The target is a nucleotidyltransferase domain-containing protein from Bacteroidota, possibly just one domain of it: MLHDYVDICRELVLSTIDSNRYAVFLFGSRARGNHFPHSDIDIGLWGNEEMDARTMLDLEEALENSMIPYKVDLVDFKRTDESFRKVALENIVIWNSPPAFHWPLTTTTVH

The starting binder is a 121-residue nanobody (VHH): QVQLQESGGGLVQAGGSLRLSCAASRSDLIIRVLNWYRQPPGMQRELVATITESDLTLYADSVKGRFTISRDRARNTVYLQMNSLKPEDTGVYYCNARILDLLTGEKRAYWGQGTQVTVSS

Co-folded model of the target and the binder:
Amino acid sequence: MLHDYVDICRELVLSTIDSNRYAVFLFGSRARGNHFPHSDIDIGLWGNEEMDARTMLDLEEALENSMIPYKVDLVDFKRTDESFRKVALENIVIWNSPPAFHWPLTTTTVH
Amino acid sequence: QVQLQESGGGLVQAGGSLRLSCAASRSDLIIRVLNWYRQPPGMQRELVATITESDLTLYADSVKGRFTISRDRARNTVYLQMNSLKPEDTGVYYCNARILDLLTGEKRAYWGQGTQVTVSS
Repeated sequence: MLHDYVDICRELVLSTIDSNRYAVFLFGSRARGNHFPHSDIDIGLWGNEEMDARTMLDLEEALENSMIPYKVDLVDFKRTDESFRKVALENIVIWNSPPAFHWPLTTTTVH
Repeated sequence: QVQLQESGGGLVQAGGSLRLSCAASRSDLIIRVLNWYRQPPGMQRELVATITESDLTLYADSVKGRFTISRDRARNTVYLQMNSLKPEDTGVYYCNARILDLLTGEKRAYWGQGTQVTVSS
């Protein structure tokens, strides 16, 4: 049957991170809908503090041990600058939004 | 304590079937994502099948159409039905699951201890 590797990726990431502390979203070409078939899966992680190294290693290991055939790029948005965020947030798919997290006003979500 | 226990392995003739089980030790442990791996003799462990919390499934190409992963939420158990077994399916089968512990709120990955599957010609 058809497999949606992006949905598998979402469930794997959400099974790993603390959903009360981090916003999680898809961005990049797959969120815009103009990706090549083998394009990277770009995932944003955004909390009040930088993601700790242990959690990043756990996520990387989980994704590496999966059957997702594409490169999965995990980006800690706490560590990004404003110019990167402006472009990246033009088209996102929100996977998790903690109650206390507020998105920049210029954020554009897609279905 | 969180424990995963595999069962259902054994010796079977080529063309036969086995059903492996992986059970979590307490009912308040939520299996989010569960993987079956196998380690053939003298080889590295390889991913065989995955089931997610929403029951999305993926299979290695070598087992597609022969193996089926499923879960019974009431028994807190995930199964691997293995049909049309071949000698190259021989190995130790491990479950690996990402679990939410409802008592502590922790999300962690756990490995079972493995169950031997031997397929003779």

The site centres on a helical stretch of the target that presents hydrophobic Ile8 and Leu12, acidic Asp7 and Glu11, and polar Ser15 and Thr16. The nanobody meets it with its three binding loops, CDR1 to CDR3, while its framework Leu47 rests on target loop residues Ser66 and Met67. Numbering runs sequentially along each chain, without an antibody scheme. Every structure and binding outcome here is computed rather than measured.

## Variant 1: S54Q and L56D

Q: Would the S54Q/L56D variant bind the target less well than the starting design, our first reference?

A: Yes, it is predicted to bind less well. In CDR2, Ser54 hydrogen-bonds to target Glu11 through both backbone and side chain, and Leu56 lies against target Asp7 and Ile8. The variant cannot be placed reliably. An aspartate near target Asp7 may be repelled, but the two mutations cannot be judged separately.

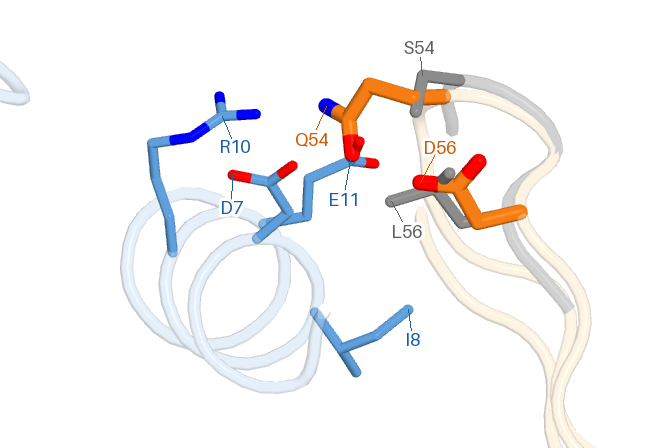
S54Q and L56D laid onto the reference pose, with old side chains gray, new ones orange, and target Asp7, Ile8, Arg10 and Glu11 blue. Each close-up shows one of several predicted models, with close polar atoms joined by dashes; the text follows the consensus of the predictions, so the two can differ.

## Variant 2: R98L

Q: Should I expect R98L to boost binding?

A: No, expect a decline. Arg98 in CDR3 contacts target Ser15 and Thr16 and hydrogen-bonds to the latter. Leucine's side chain cannot make that bond, which may explain why no convincing binding arrangement emerges.

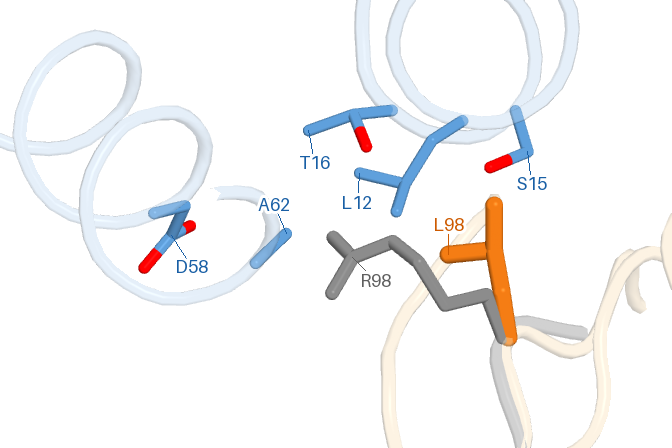
R98L laid onto the reference pose, near target Leu12, Ser15, Thr16 and Asp58.

## Variant 3: L56I

Q: Is the L56I version a better binder than the reference?

A: No, it is predicted to be poorer. Binder Leu56 covers target Asp7 and Ile8, and with isoleucine the docking becomes uncertain. Branching nearer the backbone might matter in this design, but the contacts offer no clear explanation.

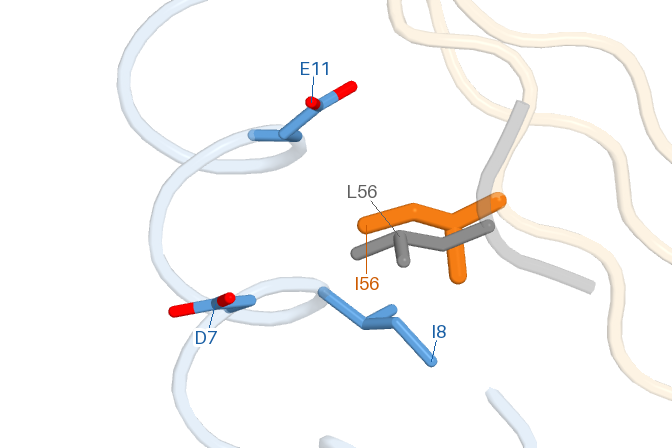
L56I beside target Asp7, Ile8 and Glu11.

## Variant 4: E53A and S54L

Q: Would the E53A/S54L variant bind less well than the reference?

A: Yes, weaker binding is predicted. Binder Glu53 and Ser54 both make backbone hydrogen bonds to target Glu11, and the serine adds another through its hydroxyl. The variant has no dependable placement. Putting leucine beside a carboxylate in place of that hydroxyl is a plausible cost, though E53A may contribute.

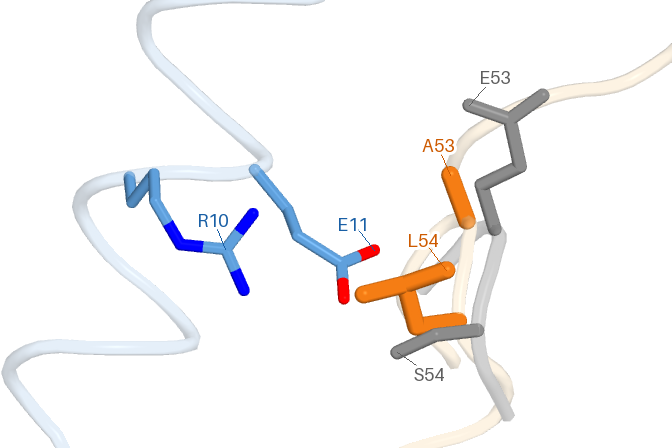
E53A and S54L laid onto the reference pose, by target Arg10 and Glu11.

## Variant 5: V33F

Q: Should I expect V33F to strengthen binding?

A: Yes, a large boost is predicted. Val33 in CDR1 reaches only target Leu12, whereas phenylalanine spans Ile8, Glu11 and Leu12. The ring probably fills space along the helix that valine leaves empty. The gain comes even though binder Arg32 loses its packing against target Ser15, and binder Arg98 its packing against Thr16. This variant becomes the reference.

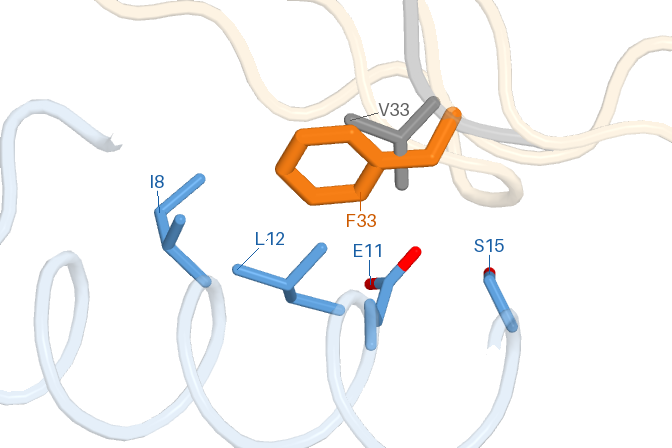
V33F with target Ile8, Glu11, Leu12 and Ser15.

## Variant 6: R98N

Q: Does R98N make a better binder than the new reference?

A: No, a far poorer one is predicted. Binder Arg98 now lies along target Leu12 and Ser15, still hydrogen-bonded to Thr16. With asparagine, the complex cannot be modelled with confidence. Although polar, this side chain may be too short to reach the same partner.

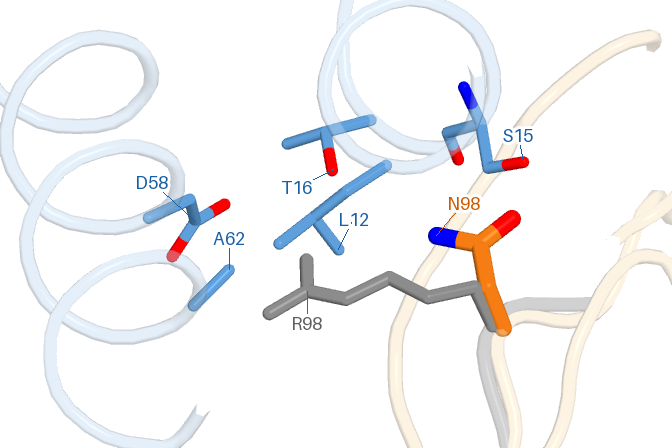
R98N laid onto the reference pose, near target Leu12, Ser15, Thr16 and Asp58.

## Variant 7: L58A

Q: Would the L58A variant bind less well than the reference?

A: No, it is predicted to bind better. Leu58 in CDR2 touches target Tyr5, Ile8 and Met67, while alanine keeps only Met67. Lost contacts do not explain a gain, though a smaller residue might let the rest of the interface settle more comfortably. L58A joins V33F in the reference.

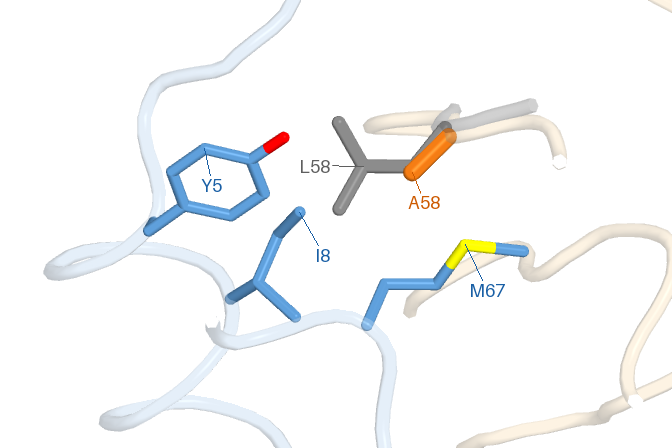
L58A among target Tyr5, Ile8 and Met67.

## Variant 8: S54Y

Q: Should I expect a boost from S54Y?

A: No, expect binding to decline. Binder Tyr54 keeps the backbone hydrogen bond to target Glu11, but merely leans on the glutamate where serine's hydroxyl bonds to it. This suggests that a short, well-placed donor is worth more here than added surface.

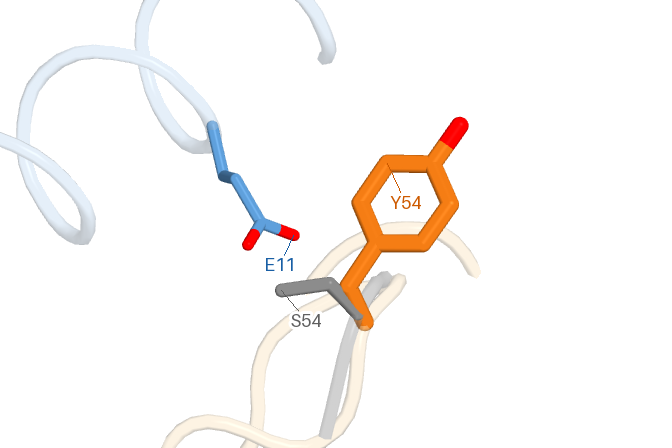
S54Y next to target Glu11.

## Variant 9: T57I and R98N

Q: Is the version with T57I and R98N a better binder than the reference?

A: No, it is computed to be much poorer. Thr57 in CDR2 has no consistent target contact. Binder Arg98 touches target Leu12 and Ser15, bonds to Thr16 and, in this reference, forms a salt bridge with target Asp58. The variant's placement is unresolved. R98N is the likelier cause, given its effect alone in variant 6, and the effect of T57I remains unknown.

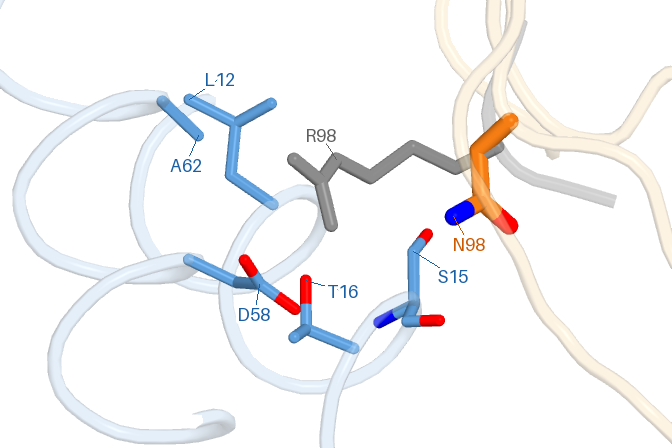
R98N with target Leu12, Ser15, Thr16 and Asp58.

## Variant 10: T52Y

Q: Would T52Y leave the nanobody binding less well than the reference?

A: Yes, far less well, according to the prediction. Thr52 in CDR2 nestles against target Ile8 and Glu11 and hydrogen-bonds to the glutamate. Tyrosine yields no trustworthy complex. It also carries a hydroxyl, but on a ring that probably crowds the helix and overshoots the bonding position.

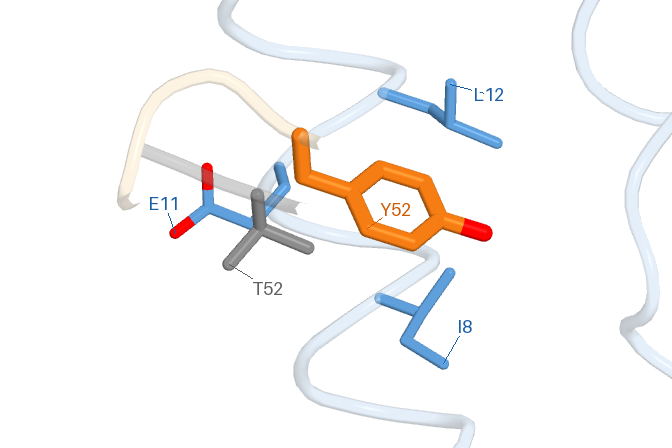
T52Y against target Ile8, Glu11 and Leu12.

## Variant 11: R98H

Q: Should I expect R98H to boost binding?

A: No, expect essentially no change. Binder His98 keeps arginine's hydrogen bond to target Thr16 and its contact with Leu12. It gives up target Ser15 and the Asp58 salt bridge and gains Ala62, while binder Arg108 comes close to the like-charged target Arg54. Set beside leucine and asparagine, histidine suggests that reaching Thr16 with a hydrogen bond matters more than the salt bridge. The reference keeps Arg98.

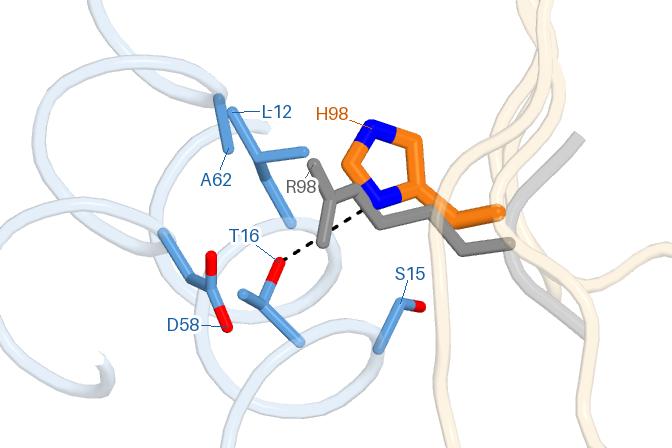
R98H with target Leu12, Ser15, Thr16, Asp58 and Ala62.

## Variant 12: R32L and E53D

Q: Could you check whether the R32L/E53D version is a better binder than the reference?

A: Yes, it is predicted to be the better binder. Arg32 in CDR1 only grazes target Leu14 and Ser15, whereas leucine sits against Ser15. Binder Asp53 makes the same backbone hydrogen bond to target Glu11 as Glu53. The new packing may help, as may a shorter acidic side chain near that glutamate, but neither mutation is tested alone. Both enter the reference.

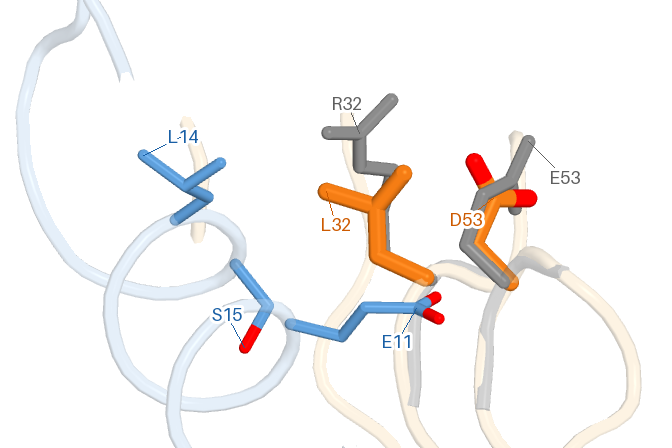
R32L and E53D with target Glu11, Leu14 and Ser15.

## Variant 13: F33V and T52V

Q: Would the F33V/T52V variant bind less well than this reference?

A: Yes, its modelled binding is weaker. Binder Val33 retains target Leu12 but loses the ring's reach to Ile8 and Glu11. Binder Val52 still touches Glu11, without threonine's hydrogen bond or Ile8 contact. Elsewhere, binder Arg98 gains packing on target Thr16 and loses its salt bridge. Both mutations plausibly loosen the hold on the helix.

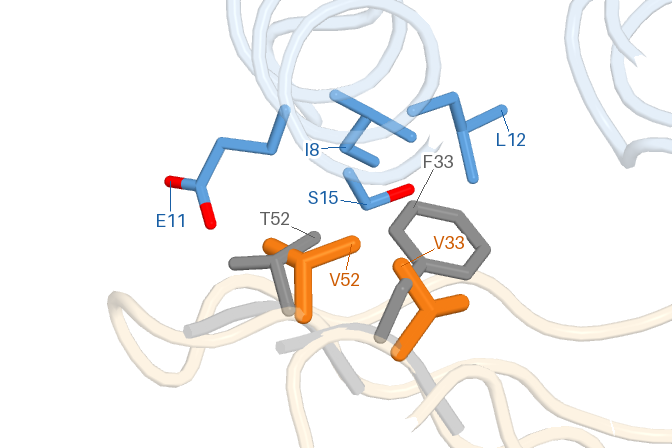
F33V and T52V facing target Ile8, Glu11, Leu12 and Ser15.

## Variant 14: F33L and L56Y

Q: Should I expect F33L with L56Y to improve binding?

A: No, expect a steep decline. Of phenylalanine's partners, binder Leu33 keeps only target Leu12. Binder Tyr56 stays on target Asp7 but exchanges Ile8 for Glu11, and binder Arg98 adds packing on Thr16. Both mutated positions thus let go of hydrophobic Ile8, a likely cost that cannot be divided between them.

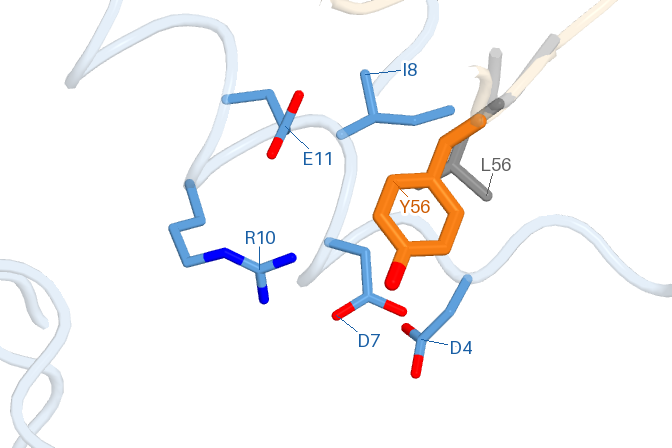
L56Y near target Asp4, Asp7, Ile8, Arg10 and Glu11.

## Variant 15: Y59V

Q: Is the Y59V version a better binder than the reference?

A: No, they are predicted to be on par. Tyr59 in CDR2 only brushes target Met67, and valine does the same, so this position seems to contribute little to the interface. The mutation is not carried forward.

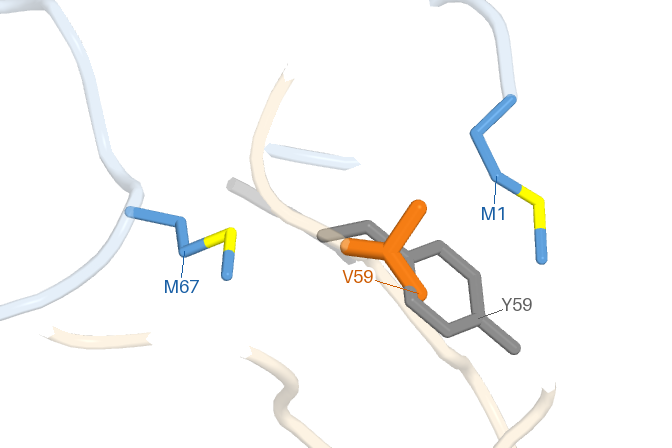
Y59V with target Met1 and Met67.

## Variant 16: L32D and S54N

Q: Would the L32D/S54N variant bind less well than the reference?

A: Yes, much weaker binding is predicted. Binder Leu32 rests on target Ser15 and binder Ser54 bonds to target Glu11, but the variant finds no reliable fit. Aspartate brings negative charge toward an already acidic helix, and asparagine may not reproduce serine's bonding geometry. Either or both could be responsible.

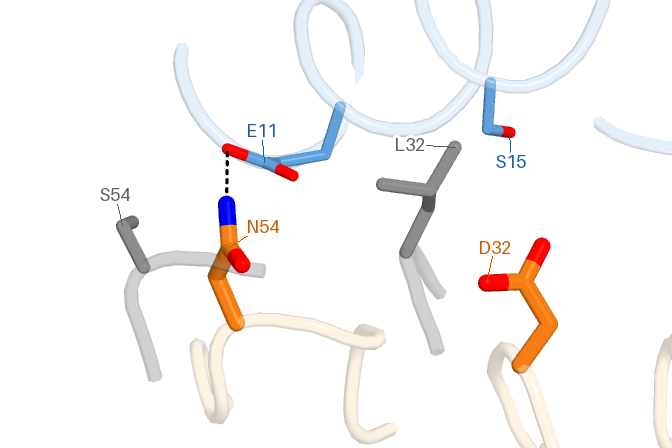
L32D and S54N with target Glu11 and Ser15.

## Variant 17: L56I

Q: Should I expect L56I to boost binding in the current reference?

A: No, expect about the same binding. Binder Ile56 covers target Asp7 and Ile8 just as leucine does, and the reference keeps Leu56. The same mutation is unfavorable in variant 3, so the changes adopted since may make the interface more tolerant of a small difference in shape.

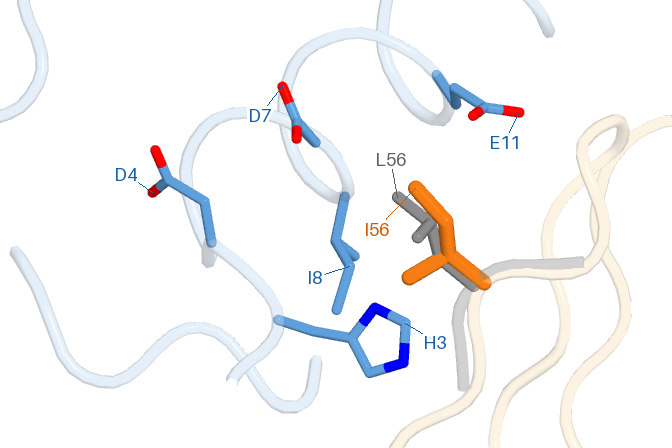
L56I alongside target His3, Asp4, Asp7, Ile8 and Glu11.

## Variant 18: T52V

Q: Does T52V alone give a better binder than the reference?

A: No, it is predicted to be far poorer. Valine has nearly threonine's shape but no hydroxyl, so it touches target Glu11 without bonding to it. Binder positions 33, 52 and 56 all lose target Ile8, and Phe33 shifts from target Glu11 to Ser15. Binder Arg98 gains packing on target Thr16, and binder Arg108 approaches target Arg54. The hydroxyl therefore appears to hold the neighbouring contacts in register. The contacts do not clearly explain why variant 13, which also carries T52V, suffers less.

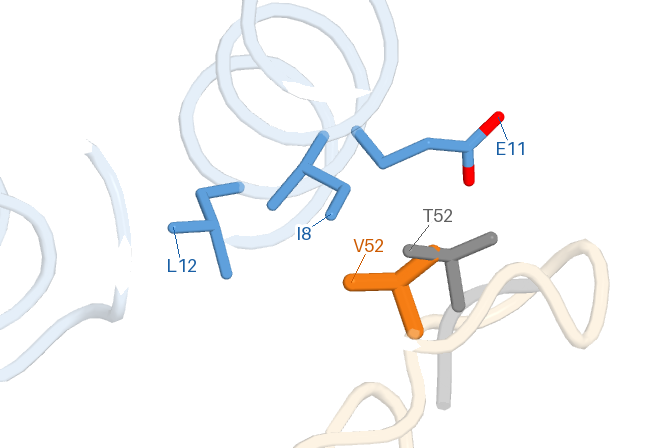
T52V beside target Ile8, Glu11 and Leu12.

## What the target favors

The best design is variant 12, which carries R32L, V33F, E53D and L58A. It has a confidently modelled interface and is predicted to bind far better than the starting nanobody.

Its sequence is: QVQLQESGGGLVQAGGSLRLSCAASRSDLIILFLNWYRQPPGMQRELVATITDSDLTAYADSVKGRFTISRDRARNTVYLQMNSLKPEDTGVYYCNARILDLLTGEKRAYWGQGTQVTVSS

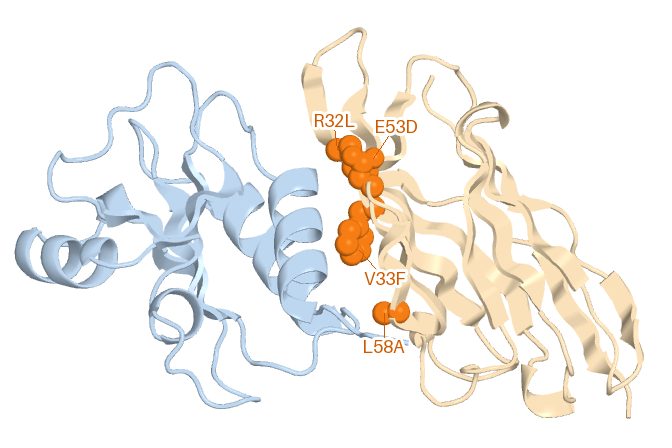
The whole final complex, with the target pale blue, the binder pale orange, and the R32L, V33F, E53D and L58A side chains as orange spheres.

The predictions favor a binder that covers target Ile8 and Leu12 with hydrophobic side chains while surrounding Glu11 with hydrogen bonds. On the binder, Phe33 supplies the broad cover, helped by leucine at 56, or isoleucine once the other changes are present. The small hydroxyl residues Thr52 and Ser54 hold the glutamate, together with the backbone at 53 and 54.

Further along the helix, binder position 98 does best with a side chain that can hydrogen-bond to target Thr16, either arginine or histidine. Alanine is preferred to leucine at binder position 58, and Leu32 and Asp53 are favored as a pair. Binder Leu47 rests on target Ser66 and Met67, and binder Lys107 bonds to target Ser19 and the backbone of Leu14 and Ile17, though no mutation tests either.

The predictions argue against shrinking binder Phe33, replacing Thr52 or Ser54 with bulky or nonpolar residues, and putting leucine or asparagine at 98. Aspartate at binder position 32 or 56 also looks risky, although each appears only alongside another mutation.